A binder for this site had to cover an awkward mixture: strands and loops on which long, positively charged side chains lay among aromatic, greasy and acidic ones. Burying charged groups costs them their water, and the interface has to repay that cost. The target was a DNA-binding protein from Enterobacterales, and the binder was a 91-residue minibinder. All structures and outcomes here were computed predictions, and none came from an assay.

Target sequence: MANYGLFVKGKMLGARQRPKVNGQGYYNEIGVGLEIPDGFGGTKSDQVIIRVSQSLVNAGLMNQANSFVGKLVQIPVYVRAWSMEGRDGVTYNLSNDAAITEIKG

Starting binder: HDDDDDDEIFSELKSEILFYLKLFGSDNLKFKISAAGPIEVLLTKDKDAGTFSIYLYENGEWRKITDKEALAAIIEEIIDALDAALDALFQ

Predicted structure:
Amino acid sequence: MANYGLFVKGKMLGARQRPKVNGQGYYNEIGVGLEIPDGFGGTKSDQVIIRVSQSLVNAGLMNQANSFVGKLVQIPVYVRAWSMEGRDGVTYNLSNDAAITEIKG
Amino acid sequence: HDDDDDDEIFSELKSEILFYLKLFGSDNLKFKISAAGPIEVLLTKDKDAGTFSIYLYENGEWRKITDKEALAAIIEEIIDALDAALDALFQ
């Protein structure tokens, strides 16, 4: 698959499932660790949560993510924006045909 | 048989969509999705039939999604947006 577009680069934290508030199913997620400047010459830890579609779960992407825990990775994503009932936000979503790539060096 | 399979998929989706409409307290839920080009969506509940309809805003008009392929092309994005909105409200 193409290596163009938006990517999240960071330390792989692994995959997780969170129960949906409606009680019907799970959010399937991959975590990527970041180091962000703190404004005082140092850094603080942060993370980006990337949602994984069921088709990618079935293709083994959650297991693949867990195999990269602790490694520097580049993960292709697409961004979805939503606006509803006076609230808005974005989600980061693992691209279809995605490949998680370890970055060496 | 293809229609039967699609009806079962719609039935499961129907339960999920109607749950979101009830949770947000509305028979009509309008929202926007997609960062690449906002797609304005309207979900409506038909209380008499116990069903729902999905409309997209295109070229100044609300157009009802009436076929399975058109629904399949956008339904994952719609559900993802509803899930994200619900998640944000209860975190």

Each mutant was made from, and compared with, the best binder so far, called the reference. The first reference was the starting design, which had no reliable docking position.

## Mutant 1: Phe31 and Leu82

The binder took two mutations, phenylalanine 31 to arginine in its first strand and leucine 82 to alanine in its second helix. Neither original residue had contacts that could be assigned. The pair came out behind in the prediction. The binder still did not dock reliably, so contacts offered no explanation, although removing two greasy side chains may have weakened its fold.

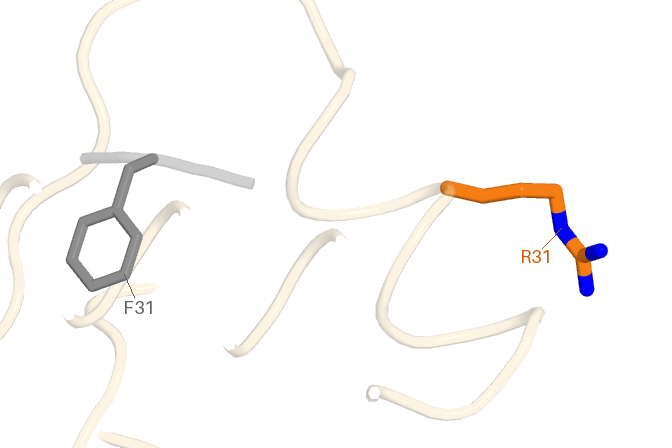
Phenylalanine 31 to arginine, with the old binder laid onto the new pose, the old side chain gray and the new one orange; target residues, blue in these close-ups, are too distant to appear. These views use one predicted model apiece and draw its polar contacts as dashes; some don't hold up in repeat predictions, and the text doesn't count them.

## Mutant 2: Glu77

Changing glutamate 77 to aspartate shortened an acid in the second helix that had no established partner. The prediction put it about level with the reference. Asp77 lay against target Arg80 and formed a salt bridge, a natural charge pairing that brought no clear gain and was not kept.

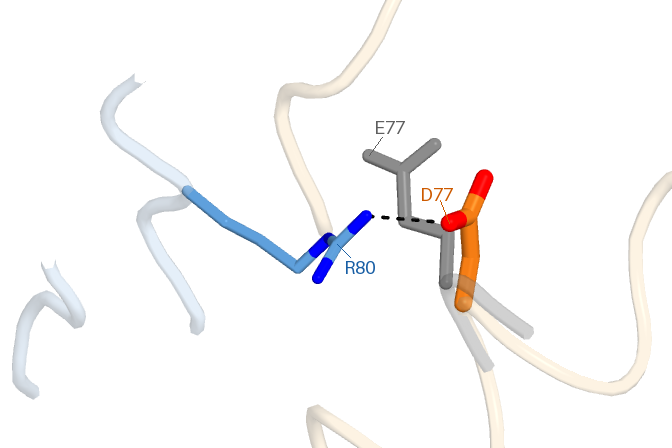
Glutamate 77 to aspartate, with target Arg80.

## Mutant 3: Lys32

In the first strand, lysine 32 to methionine removed a charge from a residue with no known contacts. This mutant also finished about even. Its placement on the target remained uncertain, so it revealed little about the position, and lysine stayed.

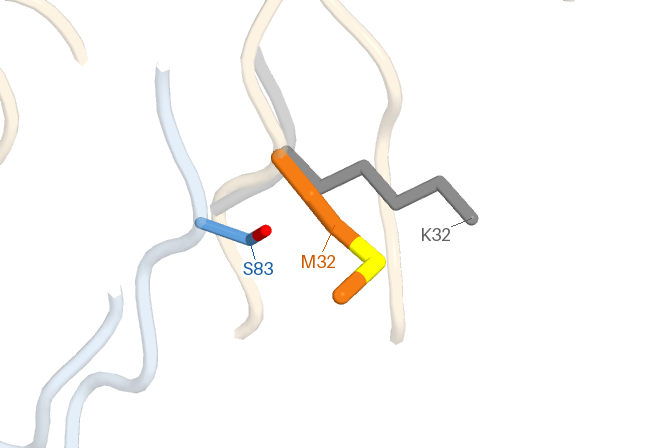
Lysine 32 to methionine, with target Ser83.

## Mutant 4: Asp83

Aspartate 83 to tyrosine put an aromatic ring in the second helix, replacing an acid whose partners were still undefined. It came out behind in the prediction. No trustworthy pose emerged to explain why, though giving up a negative charge could plausibly hurt against so basic a site.

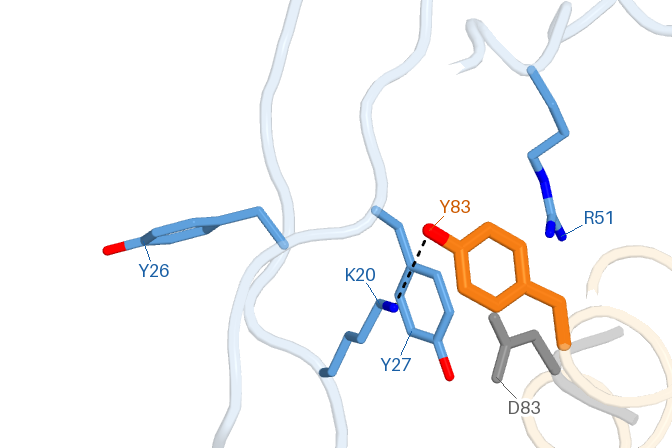
Aspartate 83 to tyrosine, with target Lys20, Tyr26, Tyr27 and Arg51.

## Mutant 5: Leu89

Near the end of the second helix, leucine 89 to methionine exchanged a branched side chain, also without defined contacts, for a linear one. The mutant came out ahead in the prediction and became the reference. Met89 rested against target Glu85 and Arg87. Its flexible chain may have fitted along the carbon stems of those residues better than leucine could.

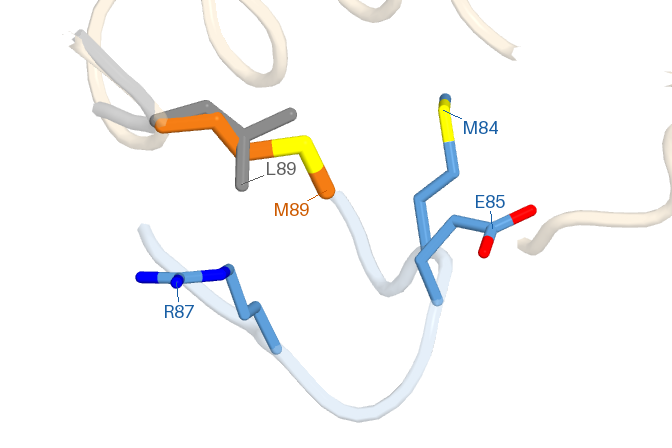
Leucine 89 to methionine, with target Met84, Glu85 and Arg87.

## Mutant 6: Ile17 and Glu77

This mutant combined isoleucine 17 to valine, in the first helix, with glutamate 77 to proline. Ile17 had no persistent target contact, while Glu77 now leaned on target Arg80. The predicted result was essentially a tie, and neither mutation was kept.

Val17 made no lasting contact either, and Pro77 still touched Arg80. Elsewhere, binder Glu16 gained a salt bridge to target Lys20, and binder Ser34 a hydrogen bond to the backbone of target Ala81. An acid at position 77 seemed dispensable at this stage.

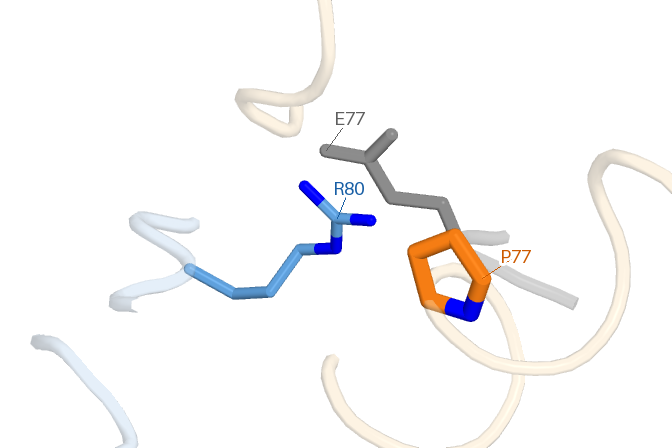
Glutamate 77 to proline, with target Arg80.

## Mutant 7: Ala36 and Ala88

Alanine 36 to proline, in the loop after the first strand, came together with alanine 88 to glutamine in the second helix. Ala36 had no regular partner, and Ala88 sat against target Trp82. The pair came out far ahead in the prediction, and both were carried forward.

Pro36 only grazed target Arg80. Gln88 kept the Trp82 contact and added a hydrogen bond to the backbone of target Asp88. Binder Ser34 hydrogen-bonded to target Arg80 and Ala81, and binder Tyr20 settled against target Asn22, while Glu77 left Arg80. Proline may have stiffened the loop and glutamine anchored the helix, but their contributions could not be separated.

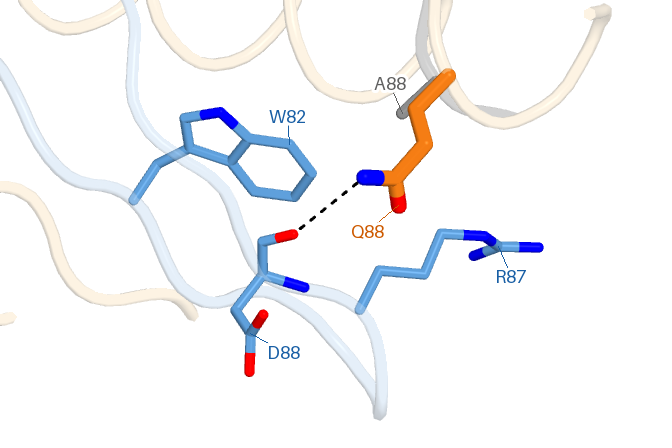
Alanine 88 to glutamine, with target Trp82, Arg87 and Asp88.

## Mutant 8: Lys32 and Ala35

Next came lysine 32 to arginine with alanine 35 to threonine. Lys32 paired backbone to backbone with target Ser83, and Ala35, in the loop, just brushed target Arg80. In the prediction, this mutant fell far behind.

Arg32 preserved the backbone bond, and Thr35 pressed against target Val79. Binder Asp80 gained a salt bridge to Arg80, but Ser34 lost its backbone bond to that arginine and Tyr20 came away from target Asn22. The binder appeared to have shifted, and either mutation could have been responsible.

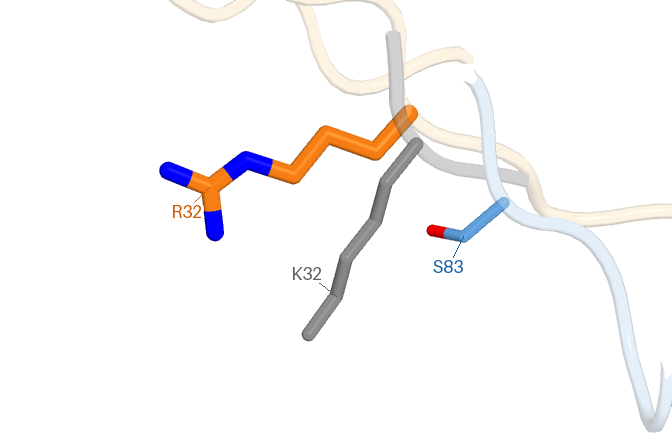
Lysine 32 to arginine, with target Ser83.

## Mutant 9: Lys32

Lysine 32 to arginine was then made alone, at the residue whose backbone bonded to target Ser83. It came out behind, by less than the double mutant had. The backbone bond survived and the other contacts were unchanged, leaving the loss unexplained.

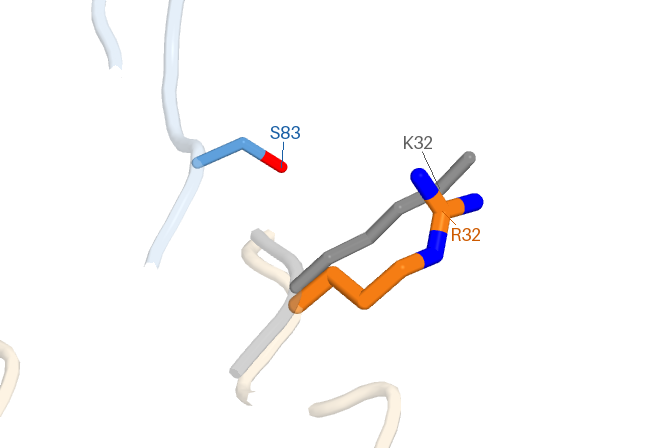
Lysine 32 to arginine as a single mutation, with target Ser83.

## Mutant 10: Phe19 and Ala84

Phenylalanine 19 to valine in the first helix was paired with alanine 84 to valine in the second. Phe19 had rested on target Asn22, and Ala84 on target Trp82. The prediction left this mutant far behind the reference.

Val19 scarcely reached target Asn22 and Gln24, whereas Val84 met target Arg51, Trp82 and Thr91. Binder Gln88 traded its bond to the target's Asp88 backbone for one to Trp82, and Ser34 lost its bond to Arg80. Lost aromatic surface, crowding beside Trp82, or both could have accounted for the drop.

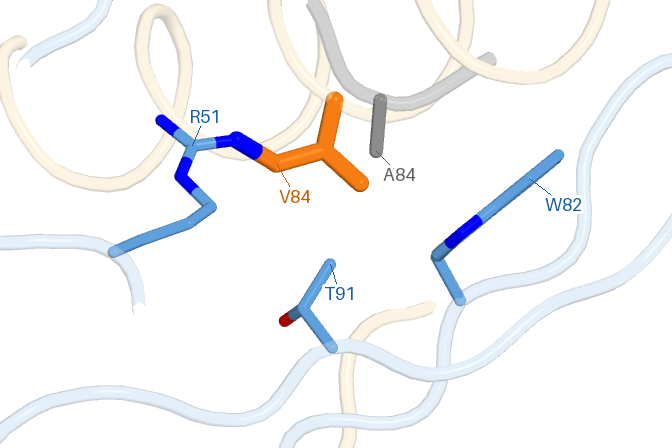
Alanine 84 to valine, with target Arg51, Trp82 and Thr91.

## Mutant 11: Ala35

Alanine 35 to threonine was made by itself, enlarging the loop residue that skimmed target Arg80. It came out far behind in the prediction. Thr35 lay against target Tyr78 and Arg80, and binder Glu77 and Asp80 both engaged that arginine. However, the Ser34 bond to Arg80 and the Tyr20 contacts with target Asn22 disappeared again. A branched side chain here probably pushed the binder out of its preferred seating.

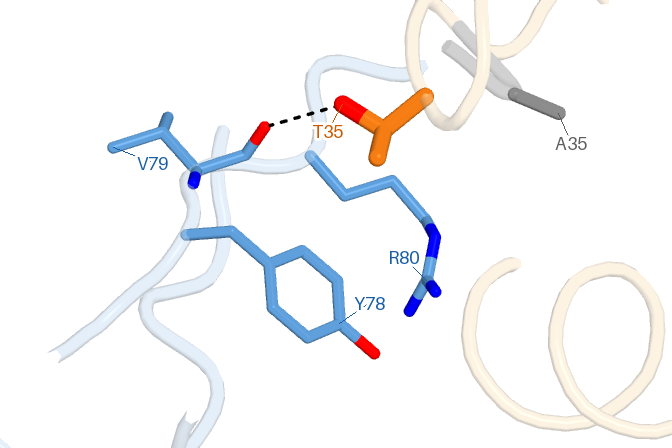
Alanine 35 to threonine, with target Tyr78, Val79 and Arg80.

## Mutant 12: Ile33

Isoleucine 33 to valine trimmed a strand residue that lightly touched target Ala81 and Trp82. The mutant trailed the reference in the prediction. Val33 contacted target Arg80 instead, as did binder Glu77 and Asp80, while Ser34 lost its backbone bond there. Isoleucine's extra carbon may have helped position the strand beside Trp82.

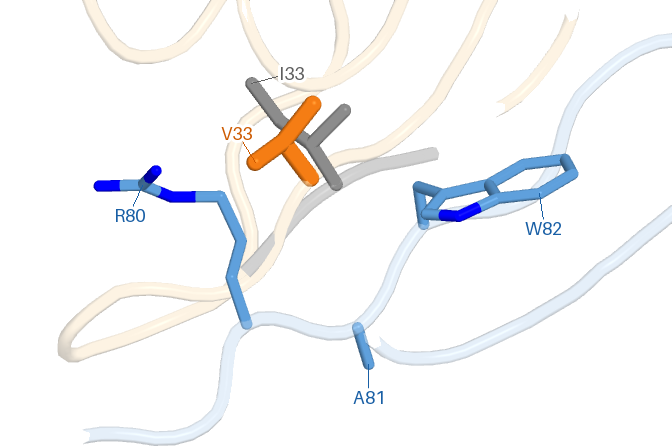
Isoleucine 33 to valine, with target Arg80, Ala81 and Trp82.

## Mutant 13: Leu23 and Ser34

Two aromatics entered through leucine 23 to tryptophan and serine 34 to tyrosine. Leu23, in the first helix, lay against target Asn22. Ser34 bonded through its backbone to target Arg80 and Ala81, and through its hydroxyl to the Ala81 backbone. Together the mutations came out behind in the prediction.

Trp23 found no stable contact. Tyr34 kept the backbone pairing with Ala81 and leaned on that residue, but lost serine's other bonds. Binder Tyr20 also left Asn22, and Leu82 left target Met84. Either ring may have been too large for its place.

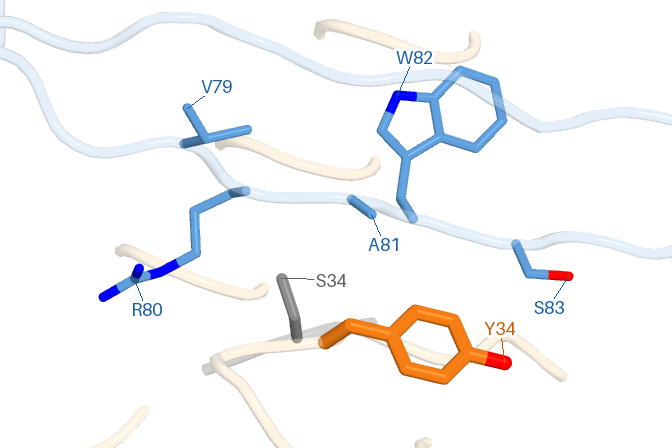
Serine 34 to tyrosine, with target Val79, Arg80, Ala81, Trp82 and Ser83.

## Mutant 14: Ala84

Alanine 84 to serine added a hydroxyl to the small side chain facing target Trp82. The prediction placed it behind the reference. Ser84 retained that contact and hydrogen-bonded to target Arg51, but binder Ser34 lost its bond to Arg80. Taken with the valine mutant, this suggested a snug spot where even a modest addition could disturb the fit.

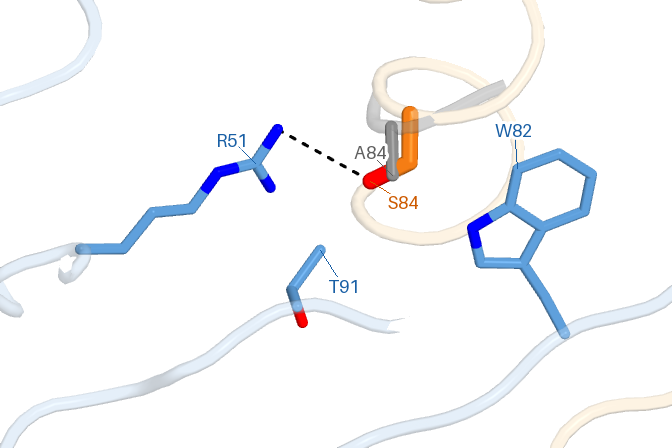
Alanine 84 to serine, with target Arg51, Trp82 and Thr91.

## Mutant 15: Ser34

Serine 34 to glycine removed the side chain from the strand residue bonded to target Arg80 and Ala81. This mutant came out behind too. Gly34 held only the backbone pairing with Ala81, and binder Leu86 lost touch with target Val21. Neither glycine nor tyrosine had reproduced serine's hydroxyl bond to the target backbone, which pointed to that short polar group as the useful feature.

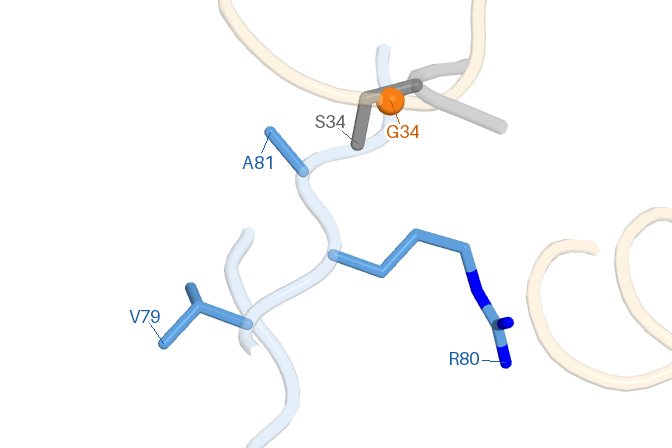
Serine 34 to glycine, with target Val79, Arg80 and Ala81.

## Mutant 16: Asp83

Aspartate 83 to leucine swapped an acid for a hydrocarbon of similar shape. Asp83 now formed a salt bridge with target Lys20, lay against Lys20 and Tyr27, and bonded to Tyr27 through its backbone. The mutant landed far behind in the prediction.

Leu83 kept only the packing on Tyr27. Binder Asp87 also lost Tyr27, and Phe90 lost target Val21. Since tyrosine had fared worse here as well, the negative charge was probably what this basic patch favored.

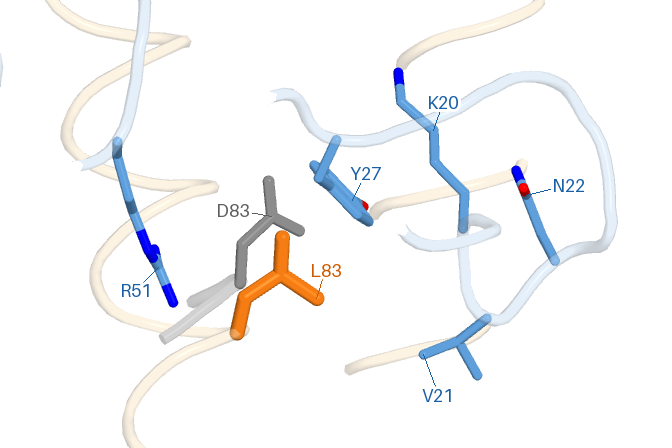
Aspartate 83 to leucine, with target Lys20, Val21, Asn22, Tyr27 and Arg51.

## Mutant 17: Asp87

Aspartate 87 to glutamate lengthened an acid in the second helix. Asp87 formed salt bridges with target Arg18 and Arg51 and touched Tyr27, but also sat near the like charge of target Glu29. The longer acid came out ahead in the prediction and became the reference.

Glu87 lay along Arg18 and kept that salt bridge, giving up Arg51 and Tyr27, and it was no longer close to Glu29. The extra reach may have relieved repulsion. The first helix also rearranged: binder Ser15 and Phe19 met target Gln24, and Glu16 bonded to target Asn22 through its backbone, replacing some earlier Asn22 contacts.

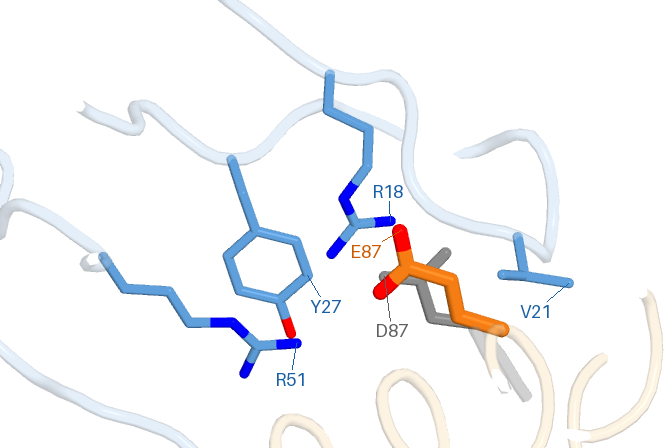
Aspartate 87 to glutamate, with target Arg18, Val21, Tyr27 and Arg51.

## Mutant 18: Tyr20 and Ala35

Tyrosine 20 to glutamine was combined with alanine 35 to threonine. Tyr20 rested on target Asn22, and Ala35 still just reached target Arg80. This mutant came out far behind in the prediction.

Gln20 had no lasting partner, while Thr35 touched target Tyr78 and hydrogen-bonded to the Val79 backbone. The new bonds from binder Ser15 and Glu16 were lost. Threonine alone had caused a large drop before, so the cost of removing tyrosine remained uncertain.

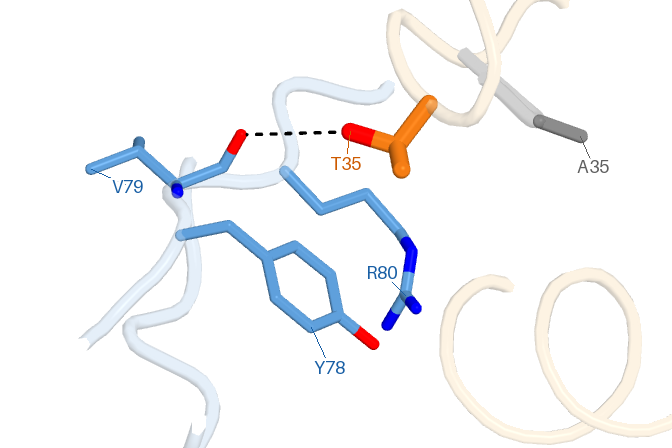
Alanine 35 to threonine, with target Tyr78, Val79 and Arg80.

## What the target asked of a binder

The best design was mutant 17, which carried leucine 89 to methionine, alanine 36 to proline, alanine 88 to glutamine and aspartate 87 to glutamate. It came out far ahead of the start, with a confidently predicted interface.

Final binder: HDDDDDDEIFSELKSEILFYLKLFGSDNLKFKISAPGPIEVLLTKDKDAGTFSIYLYENGEWRKITDKEALAAIIEEIIDALDAALEQMFQ

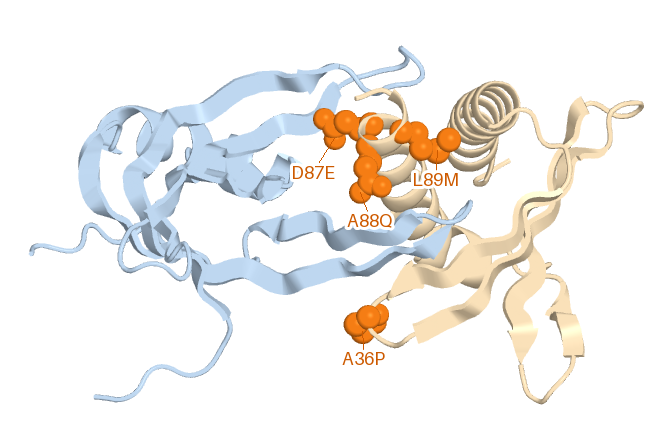
The whole final complex, with the target pale blue, the binder pale orange and side chains that differ from the start as orange spheres.

The predictions favored acids in the second helix facing the target's arginines. Binder Asp83 finally bridged to target Arg18 and Arg51, with Glu87 on Arg18, Asp80 on Arg51 and the more tolerant Glu77 on Arg80. They also favored backbone pairing from binder Lys32 and Ser34 to target Ser83 and Ala81, with serine's hydroxyl adding a bond.

Around target Trp82, the preferred binder residues were Ile33, a small Ala84 and Gln88, which arrived together with Pro36. Flexible Met89 suited target Arg87. Further nonpolar cover came from binder Phe24, Phe31 and Leu82 on target Met84, and from Phe19, Tyr20, Leu23, Leu86 and Phe90 over target Val21, Asn22 and Gln24, though no substitution tested these individually.

The changes to avoid, by these predictions, were threonine at binder position 35, a larger residue at 84, an uncharged one at 83, arginine at 32, valine at 33 and loss of serine at 34. Several mutants gained a salt bridge or hydrogen bond and still fell behind, so a new contact was worth judging by what it displaced.